# Swapping side chains in an antibody against HicA

An arginine on a helix near the N terminus of HicA, a toxin from a toxin-antitoxin system of Pseudomonadota, marked one end of the site where an antibody Fv was placed. Every structure and outcome described here was computed, and none was measured.

The target sequence: MKSRHRKTLEAIFRTPTSAAVVFSDIEALVIHLGGQVLEREGSRVRLVLGDVQWRCHRPPSGKEAKKYQVEEAREFLQRAGVEP

The starting Fv: VH: DVQLQESGPSLVKPSQTLSLTCSVTGDSDDLAARSWIRKFPGNRLEYMGFVGYKDRTDYNPSLKSRISITRDTSKNQYYLDLNSVTTEDTATYYCANGPYDYWGQGTLVTVSA VL: DIVLTQSPATLSVTPGNSVSLSCRASQSVYKYLHWYQQKSHESPRLLIKYASTLASGIPSRFSGSGSGTDFTLSINSVETEDFGMYFCQQQDSLPPTFGGGTKLEIK

Here is the predicted structure of the unmutated complex.
């Protein structure tokens, strides 16, 4: 059985881009990898993994990430050297 | 269910290297950051560092000249080496998953001549 | 390093009463503040993550509040199993740091 975080990682990299990825699952994955999720003013958050950062706006609690956010998360993870 | 178990010597002489092993069972998750944390007499907790995906490490600056954390994913183990120990390094050493949702039972290491 | 100051150092309470434990940070840690319980002869256990989110399997009598520099852990109707040490921990800035702890003991 694949872990929840492994499943999230695979979902982020699925093509065509999934509309079903919950944003908080992306955050949980980054923390699990040893990164940080830094909440700033308003809905702004900064995800940090190694030397790589991703600045974005967190959607309302429990909502799926927009497709463009999933694509940005994918690029962030790729820059950090994380692939499925 | 993830389980972590520390192993290693309980007594180390000053100036030696303290070496501990953390064995992980219940998952084979190579994505997880694997941390070491210690608790001094008097209940002070100190983050020591982690090793994570692609062997990336982060070390507490207070220890960075003396600490090394490594892993062997084929054995599902990770390791702490702390060089040049003094009696002030006497503590209970824990391995933990970050962010610290799973902890080992802890192992007391005494540094004494 | 961010210093976390917990107060009081020791809190005596009769089971059934409610208590609040304080954690104060030397600079804002936003919501990146976690609470742990450690009973005698046990490993720490995560209670509250991100200031106010109850960790899995933790009784609802535990709750957390606060943001920035001032944080509170509340225990509604303390039970005998709740006695032990409580630590806060920040994860906003590296290195992560812990508070000095509050000992909760029977009155």
């Amino acid at each position: 059985m694949k872990s929840r975080h492994r499943k999230t990682l695979e979902a982020i990299f699925r093509t065509p881009t999934s509309a079903a990825v919950v944003f908080s699952d992306i955050e949980a994955l980054v923390i699990h990898l040893g990164g940080q999720v830094l909440e700033r003013e308003g809905s702004r958050v900064r995800l940090v993994l190694g030397d790589v950062q991703w600045r974005c706006h967190r959607p309302p609690s429990g909502k799926e990430a927009k497709k463009y956010q999933v694509e940005e998360a994918r690029e962030f993870l790729q820059r950090a050297g994380v692939e499925p | 269910d993830v389980q972590l178990q520390e192993s290693g010597p309980s007594l180390v002489k000053p100036s030696q290297t303290l070496s501990l092993t953390c064995s992980v069972t219940g998952d084979s998750d190579d994505l997880a950051a694997r941390s070491w944390i210690r608790k001094f007499p008097g209940n002070r907790l100190e983050y020591m560092g982690f090793v994570g995906y692609k062997d990336r490490t982060d070390y507490n600056p207070s220890l960075k000249s003396r600490i090394s954390i490594t892993r062997d994913t084929s054995k599902n183990q990770y390791y702490l080496d702390l060089n040049s120990v003094t009696t002030e390094d006497t503590a209970t050493y824990y391995c933990a998953n970050g962010p610290y949702d799973y902890w080992g039972q802890g192992t007391l290491v005494t540094v004494s001549a | 390093d961010i210093v976390l100051t917990q107060s009081p150092a020791t809190l005596s309470v009769t089971p059934g009463n409610s208590v609040s434990l304080s954690c104060r940070a030397s600079q804002s840690v936003y919501k990146y503040l976690h609470w742990y319980q450690q009973k005698s002869h046990e490993s720490p256990r995560l209670l509250i993550k991100y200031a106010s989110t109850l960790a899995s399997g933790i009784p609802s009598r535990f709750s957390g509040s606060g943001s920035g520099t001032d944080f509170t852990l509340s225990i509604n109707s303390v039970e005998t199993e709740d006695f032990g040490m409580y630590f806060c921990q920040q994860q906003d800035s590296l290195p992560p740091t812990f508070g000095g702890g509050t000992k909760l003991e029977i009155k």

HC and LC denote the antibody's heavy and light chains, each numbered sequentially. At the start, the HC covered a largely helical patch around target R6, H32 and L33, while the LC lay along the target strand from Q36 to R40. In each round, a script made one or more swaps in the parent sequence, the best design up to that point.

## Round 1: LC L94Q

LC L94, in CDR-L3, rested against target Q36 and became glutamine. For binding to the target, the swap was predicted to be inconsequential. The glutamine found no steady partner, which suggested that the leucine's contact had contributed little. The parent sequence stayed.

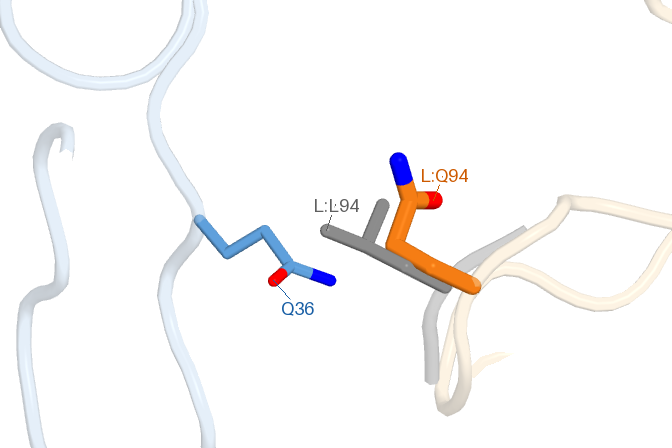
LC L94Q beside target Q36, with the old side chain in gray, the new one in orange and the target in blue. Dashes in these pictures mark polar contacts in a single prediction; some don't hold up in repeat predictions, and the text doesn't count them.

## Round 2: HC G52A and LC L94Q/P95R

The same swap of LC L94, next to target Q36, was joined by swaps at HC G52 and LC P95, neither of which had a steady target contact. Together they made predicted binding much stronger, and all three were carried forward.

HC A52 grazed target L33, and LC R95 made no steady contact. LC Q94 now lay against target Q36 and hydrogen-bonded to the G50 backbone. Elsewhere, LC S93 gained a backbone hydrogen bond to target Q36 and HC L31 reached target H5, while CDR-H2 gave up several contacts. Since L94Q alone had done little, its companions may have repositioned the loops, but neither could be credited individually.

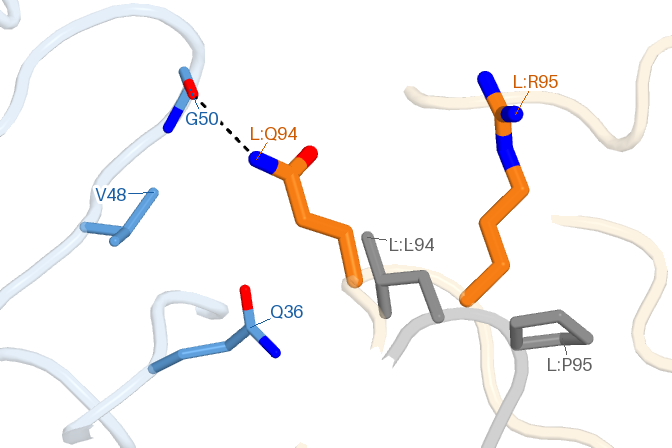
LC L94Q/P95R with target Q36, V48 and G50.

## Round 3: HC R34Y and LC D92E

HC R34 had no steady target contact, whereas LC D92 made a salt bridge with target R40 and a backbone hydrogen bond to Q36. Assessed against the target, the variant showed a predicted gain in affinity and became the parent sequence.

LC E92 kept both interactions, and HC Y34 found no steady partner. LC Q94 gained contact with target V48, while LC Y30 eased away from target R40. Glutamate's extra reach may have suited the salt bridge, or the tyrosine may have supported CDR-H1; the contacts did not settle which.

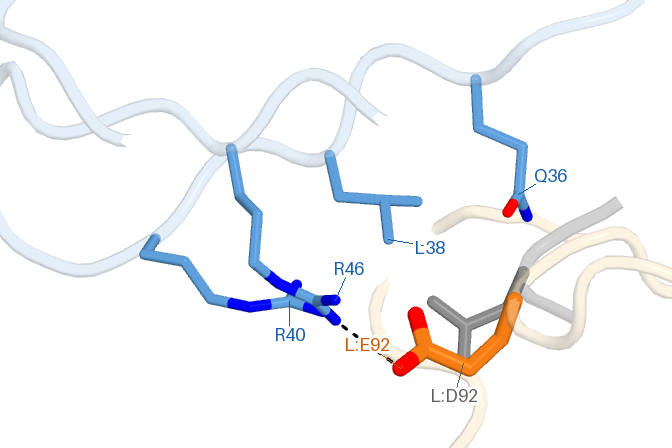
LC D92E with target Q36, L38, R40 and R46.

## Round 4: HC D30S

HC D30, in CDR-H1, formed a salt bridge with target R6 and became serine. Judged against the parent sequence, the variant's modelled hold was far looser, and it was dropped. Serine still hydrogen-bonded to the arginine, and LC Q94 lost touch with target V48. The likely lesson was that a neutral hydrogen bond could not replace the charge pair.

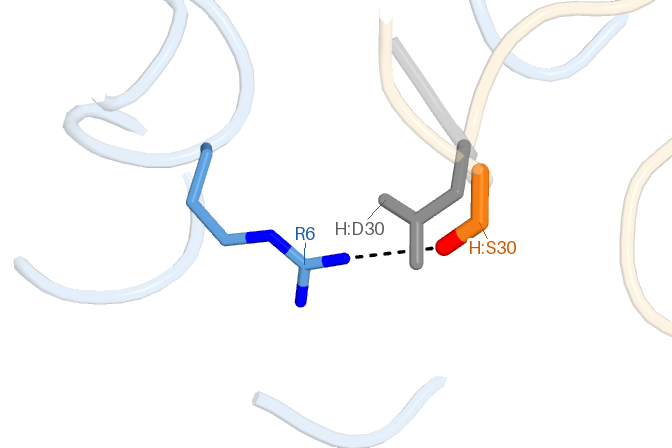
HC D30S with target R6.

## Round 5: HC A32V and LC Y32F

HC A32 sat against target H32. LC Y32 leaned on target L38 and hydrogen-bonded to the E39 backbone. Predicted binding after the two swaps was far worse than that of the parent sequence, which was retained.

Both new side chains still touched the target, but phenylalanine, lacking the hydroxyl, lost the hydrogen bond. HC D29 also lost target H32, perhaps because the branched valine shifted the loop. Either swap could have caused the damage.

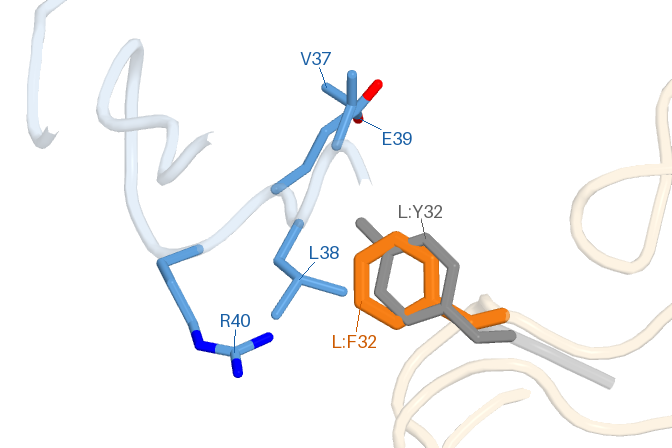
LC Y32F with target V37, L38, E39 and R40.

## Round 6: LC Y50L

LC Y50, in CDR-L2, only brushed target I31. Replacing it with leucine was computed to have little consequence for binding, and the parent sequence stood. Leucine made no steady contact, so this position was probably peripheral.

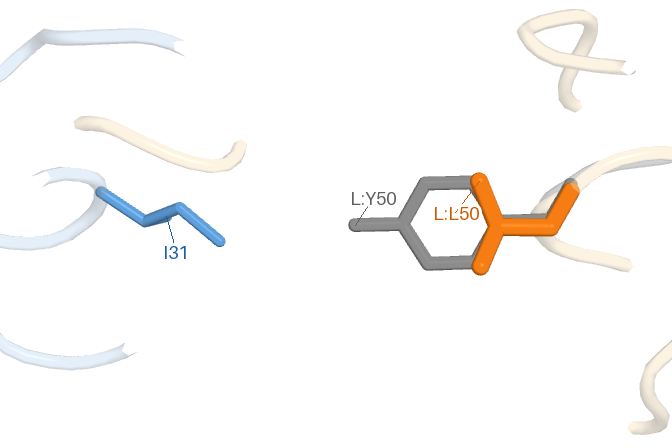
LC Y50L with target I31.

## Round 7: HC D30E/R56F and LC S93T

HC D30 paired with target R6, HC R56 hydrogen-bonded to the target L33 backbone and touched L49, and LC S93 made a backbone hydrogen bond to target Q36. The swaps made predicted binding weaker and were not kept.

HC E30 and LC T93 preserved their predecessors' interactions. HC F56 settled against target G50, but its ring could not supply arginine's hydrogen bond. That loss was a plausible cause, though it was not isolated.

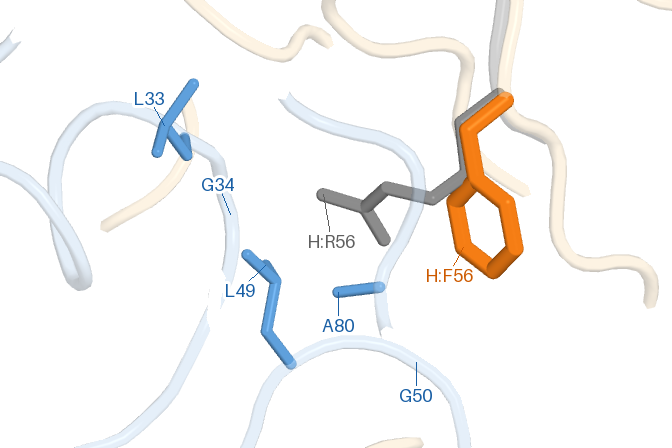
HC R56F with target L33, G34, L49, G50 and A80.

## Round 8: HC L31V/A33Y/R56Y

HC L31 nestled among target H5, R6, L9 and L33. HC A33 shared a backbone-to-backbone hydrogen bond with target H32, and HC R56 reached target L33 and L49. The triple variant registered a large predicted loss in affinity and was discarded.

The complex could not be modelled with confidence, so no new contacts could be trusted. One guess was that tyrosine at HC 33 was too bulky for a spot where two backbones met.

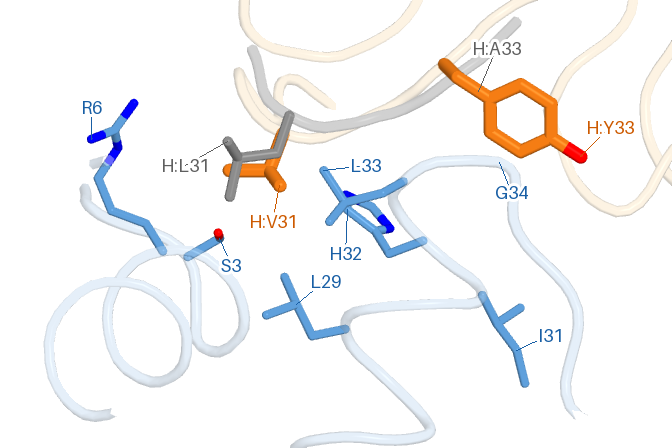
HC L31V/A33Y with target residues including R6, H32, L33 and G34.

## Round 9: HC A33M and LC Y32W

HC A33, bonded to the target H32 backbone, and LC Y32, on target L38 and E39, both received larger side chains. Compared with the parent sequence, this variant's predicted grip was far looser, and it was set aside.

HC M33 kept the backbone bond and touched target G34. LC W32 covered target V37 and L38 but lost the bond to E39, and LC K31 lost its salt bridge to that same glutamate. Added bulk apparently did not repay the lost polar contacts, although methionine may also have been at fault.

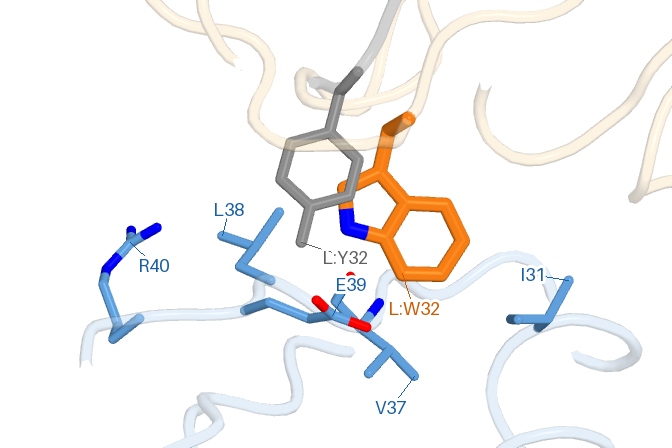
LC Y32W with target I31, V37, L38, E39 and R40.

## Round 10: HC L31V/A32G/K54G

Three HC side chains were trimmed: L31, on target H5, R6, L9 and L33; A32, on target H32; and K54, which skimmed target G81, E83 and P84. Computed binding afterwards was on par with that of the parent sequence, which stayed.

HC V31 retained only target H5 and R6, HC G32 grazed target H32, and HC G54 had no steady contact. New contacts from HC D29 and D30 to target S3, H5 and R6 may have offset the losses.

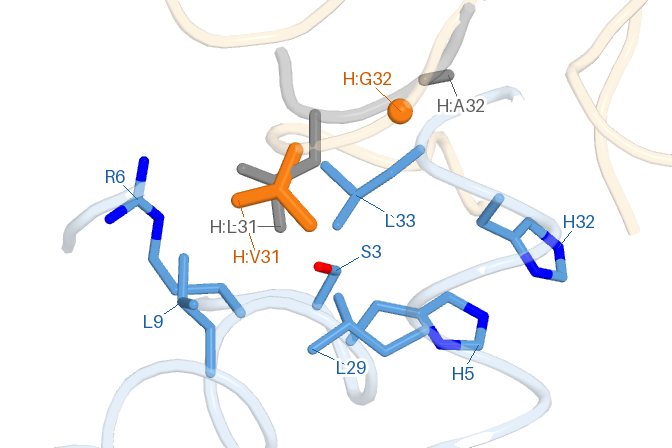
HC L31V/A32G with target residues including H5, R6, L9, H32 and L33.

## Round 11: HC L31V

HC L31, in its niche among target H5, R6, L9 and L33, was now shortened on its own. For predicted binding, the swap was immaterial, and leucine was retained. Valine again gave up target L9 and L33, while HC A33 picked up L33 and HC D29 moved from target H32 to H5. The loop seemed able to adjust around a smaller hydrophobic residue.

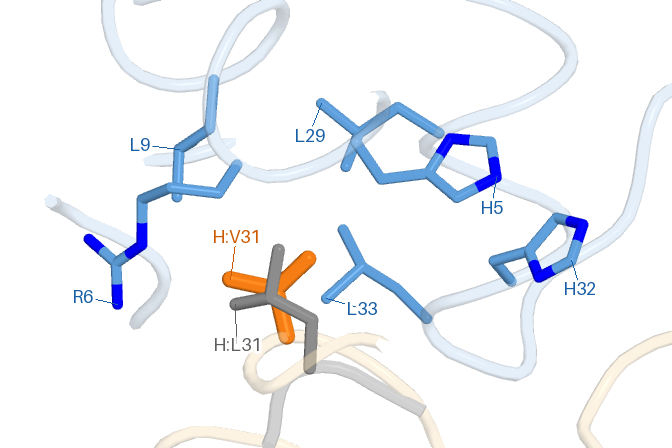
HC L31V with target H5, R6, L9, L29, H32 and L33.

## Round 12: LC Y30G/S93N

LC Y30 lightly touched target R40, and LC S93 had its backbone hydrogen bond to target Q36. The pair of swaps made modelled binding weaker and was dropped.

LC N93 kept the bond, and LC G30 had no steady contact. Their neighbours suffered: LC E92 lost its salt bridge with target R40, and LC Q94 came off target Q36 and V48. One or both original residues may have helped hold CDR-L3 in position.

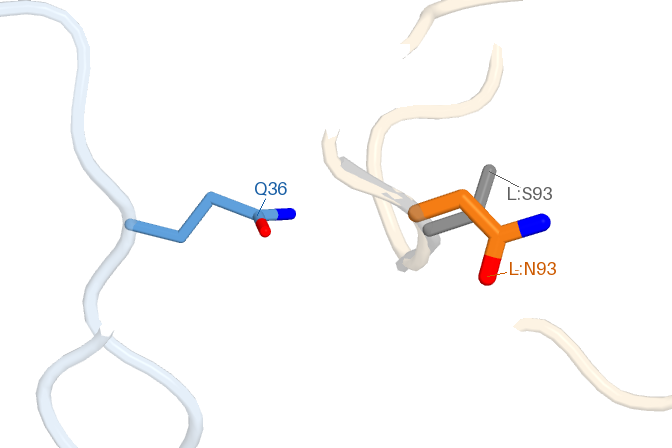
LC S93N with target Q36.

## Round 13: HC D30E/R56T

HC D30, the partner of target R6, was lengthened again, while HC R56, on target L33 and L49, became threonine. Against the target, the result was a predicted loss in affinity, leaving the parent sequence unchanged.

The salt bridge survived, but HC T56 had no steady contact and LC Q94 slipped off target Q36. As in round 7, losing arginine's hydrogen bond was a reasonable explanation. Both rounds included HC D30E, however, so a cost from glutamate could not be excluded.

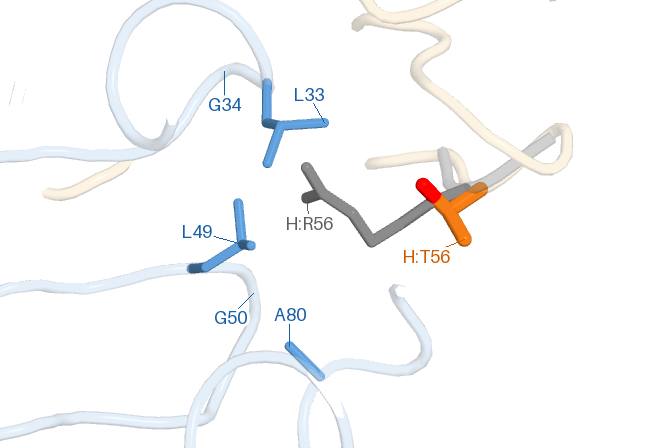
HC R56T with target L33, G34, L49, G50 and A80.

## Round 14: HC Y53L

HC Y53, in CDR-H2, lay across target L33 and V82 and hydrogen-bonded to the E83 backbone. With leucine there, the predicted hold was far looser than that of the parent sequence, so tyrosine stayed.

Leucine touched only target V82, and across the interface LC Q94 lost target Q36, V48 and G50. The site appeared to need tyrosine's combination of a broad ring and a polar tip.

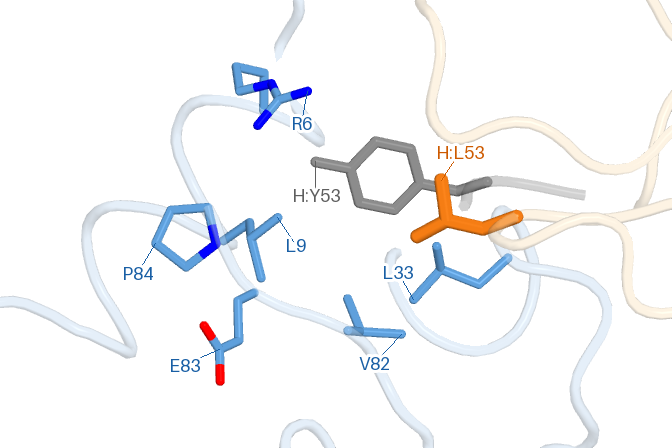
HC Y53L with target R6, L9, L33, V82, E83 and P84.

## Round 15: HC A52S

HC A52, in faint contact with target L33, became serine. Predicted binding after the swap was better than that of the parent sequence, and serine was kept. It hydrogen-bonded to the target L33 backbone, while HC R56 lost contact with target L49. A small hydroxyl probably satisfied a backbone group without crowding it.

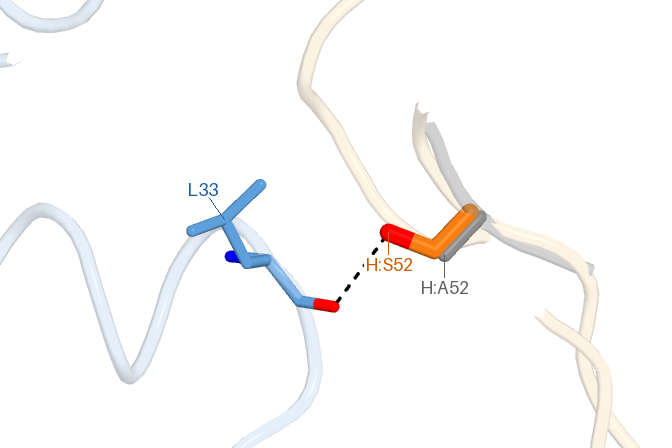
HC A52S with target L33.

## The resulting design

The best design overall came from round 15. It carried HC R34Y/G52S and LC D92E/L94Q/P95R, had a confidently modelled interface, and was predicted to bind far better than the starting Fv.

Its sequence: VH: DVQLQESGPSLVKPSQTLSLTCSVTGDSDDLAAYSWIRKFPGNRLEYMGFVSYKDRTDYNPSLKSRISITRDTSKNQYYLDLNSVTTEDTATYYCANGPYDYWGQGTLVTVSA VL: DIVLTQSPATLSVTPGNSVSLSCRASQSVYKYLHWYQQKSHESPRLLIKYASTLASGIPSRFSGSGSGTDFTLSINSVETEDFGMYFCQQQESQRPTFGGGTKLEIK

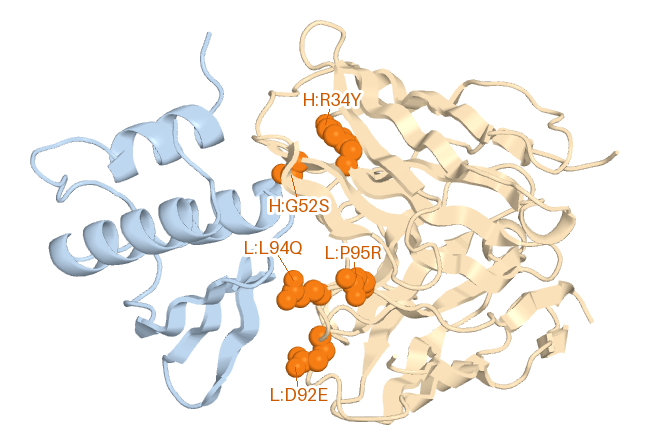
The whole final complex, with the target in pale blue, the binder in pale orange and the side chains that differ from the start as orange spheres.

## What this target wanted

On the helical patch, the predictions favored aspartate at HC 30 for target R6, tyrosine at HC 53 over target L33 and V82, and serine at HC 52 for the target L33 backbone. Combined swaps also pointed, less firmly, to arginine at HC 56 and small residues at HC 32 and 33.

Along the strand, they favored polar partners: LC K31 and Y32 for target E39, LC E92 for target R40, the CDR-L3 backbone for target Q36, and LC Q94 for the target G50 backbone. These preferences came from grouped swaps, as did HC Y34 and LC R95, which made no steady contact.

Valine at HC 31 and leucine at LC 50 were tolerated without predicted benefit. The clearest things to avoid were removing the charge at HC 30 and trading tyrosine for leucine at HC 53. Enlarging HC 33 and replacing LC Y32 or HC R56 were also suspect, since every variant that did so was predicted to bind less well.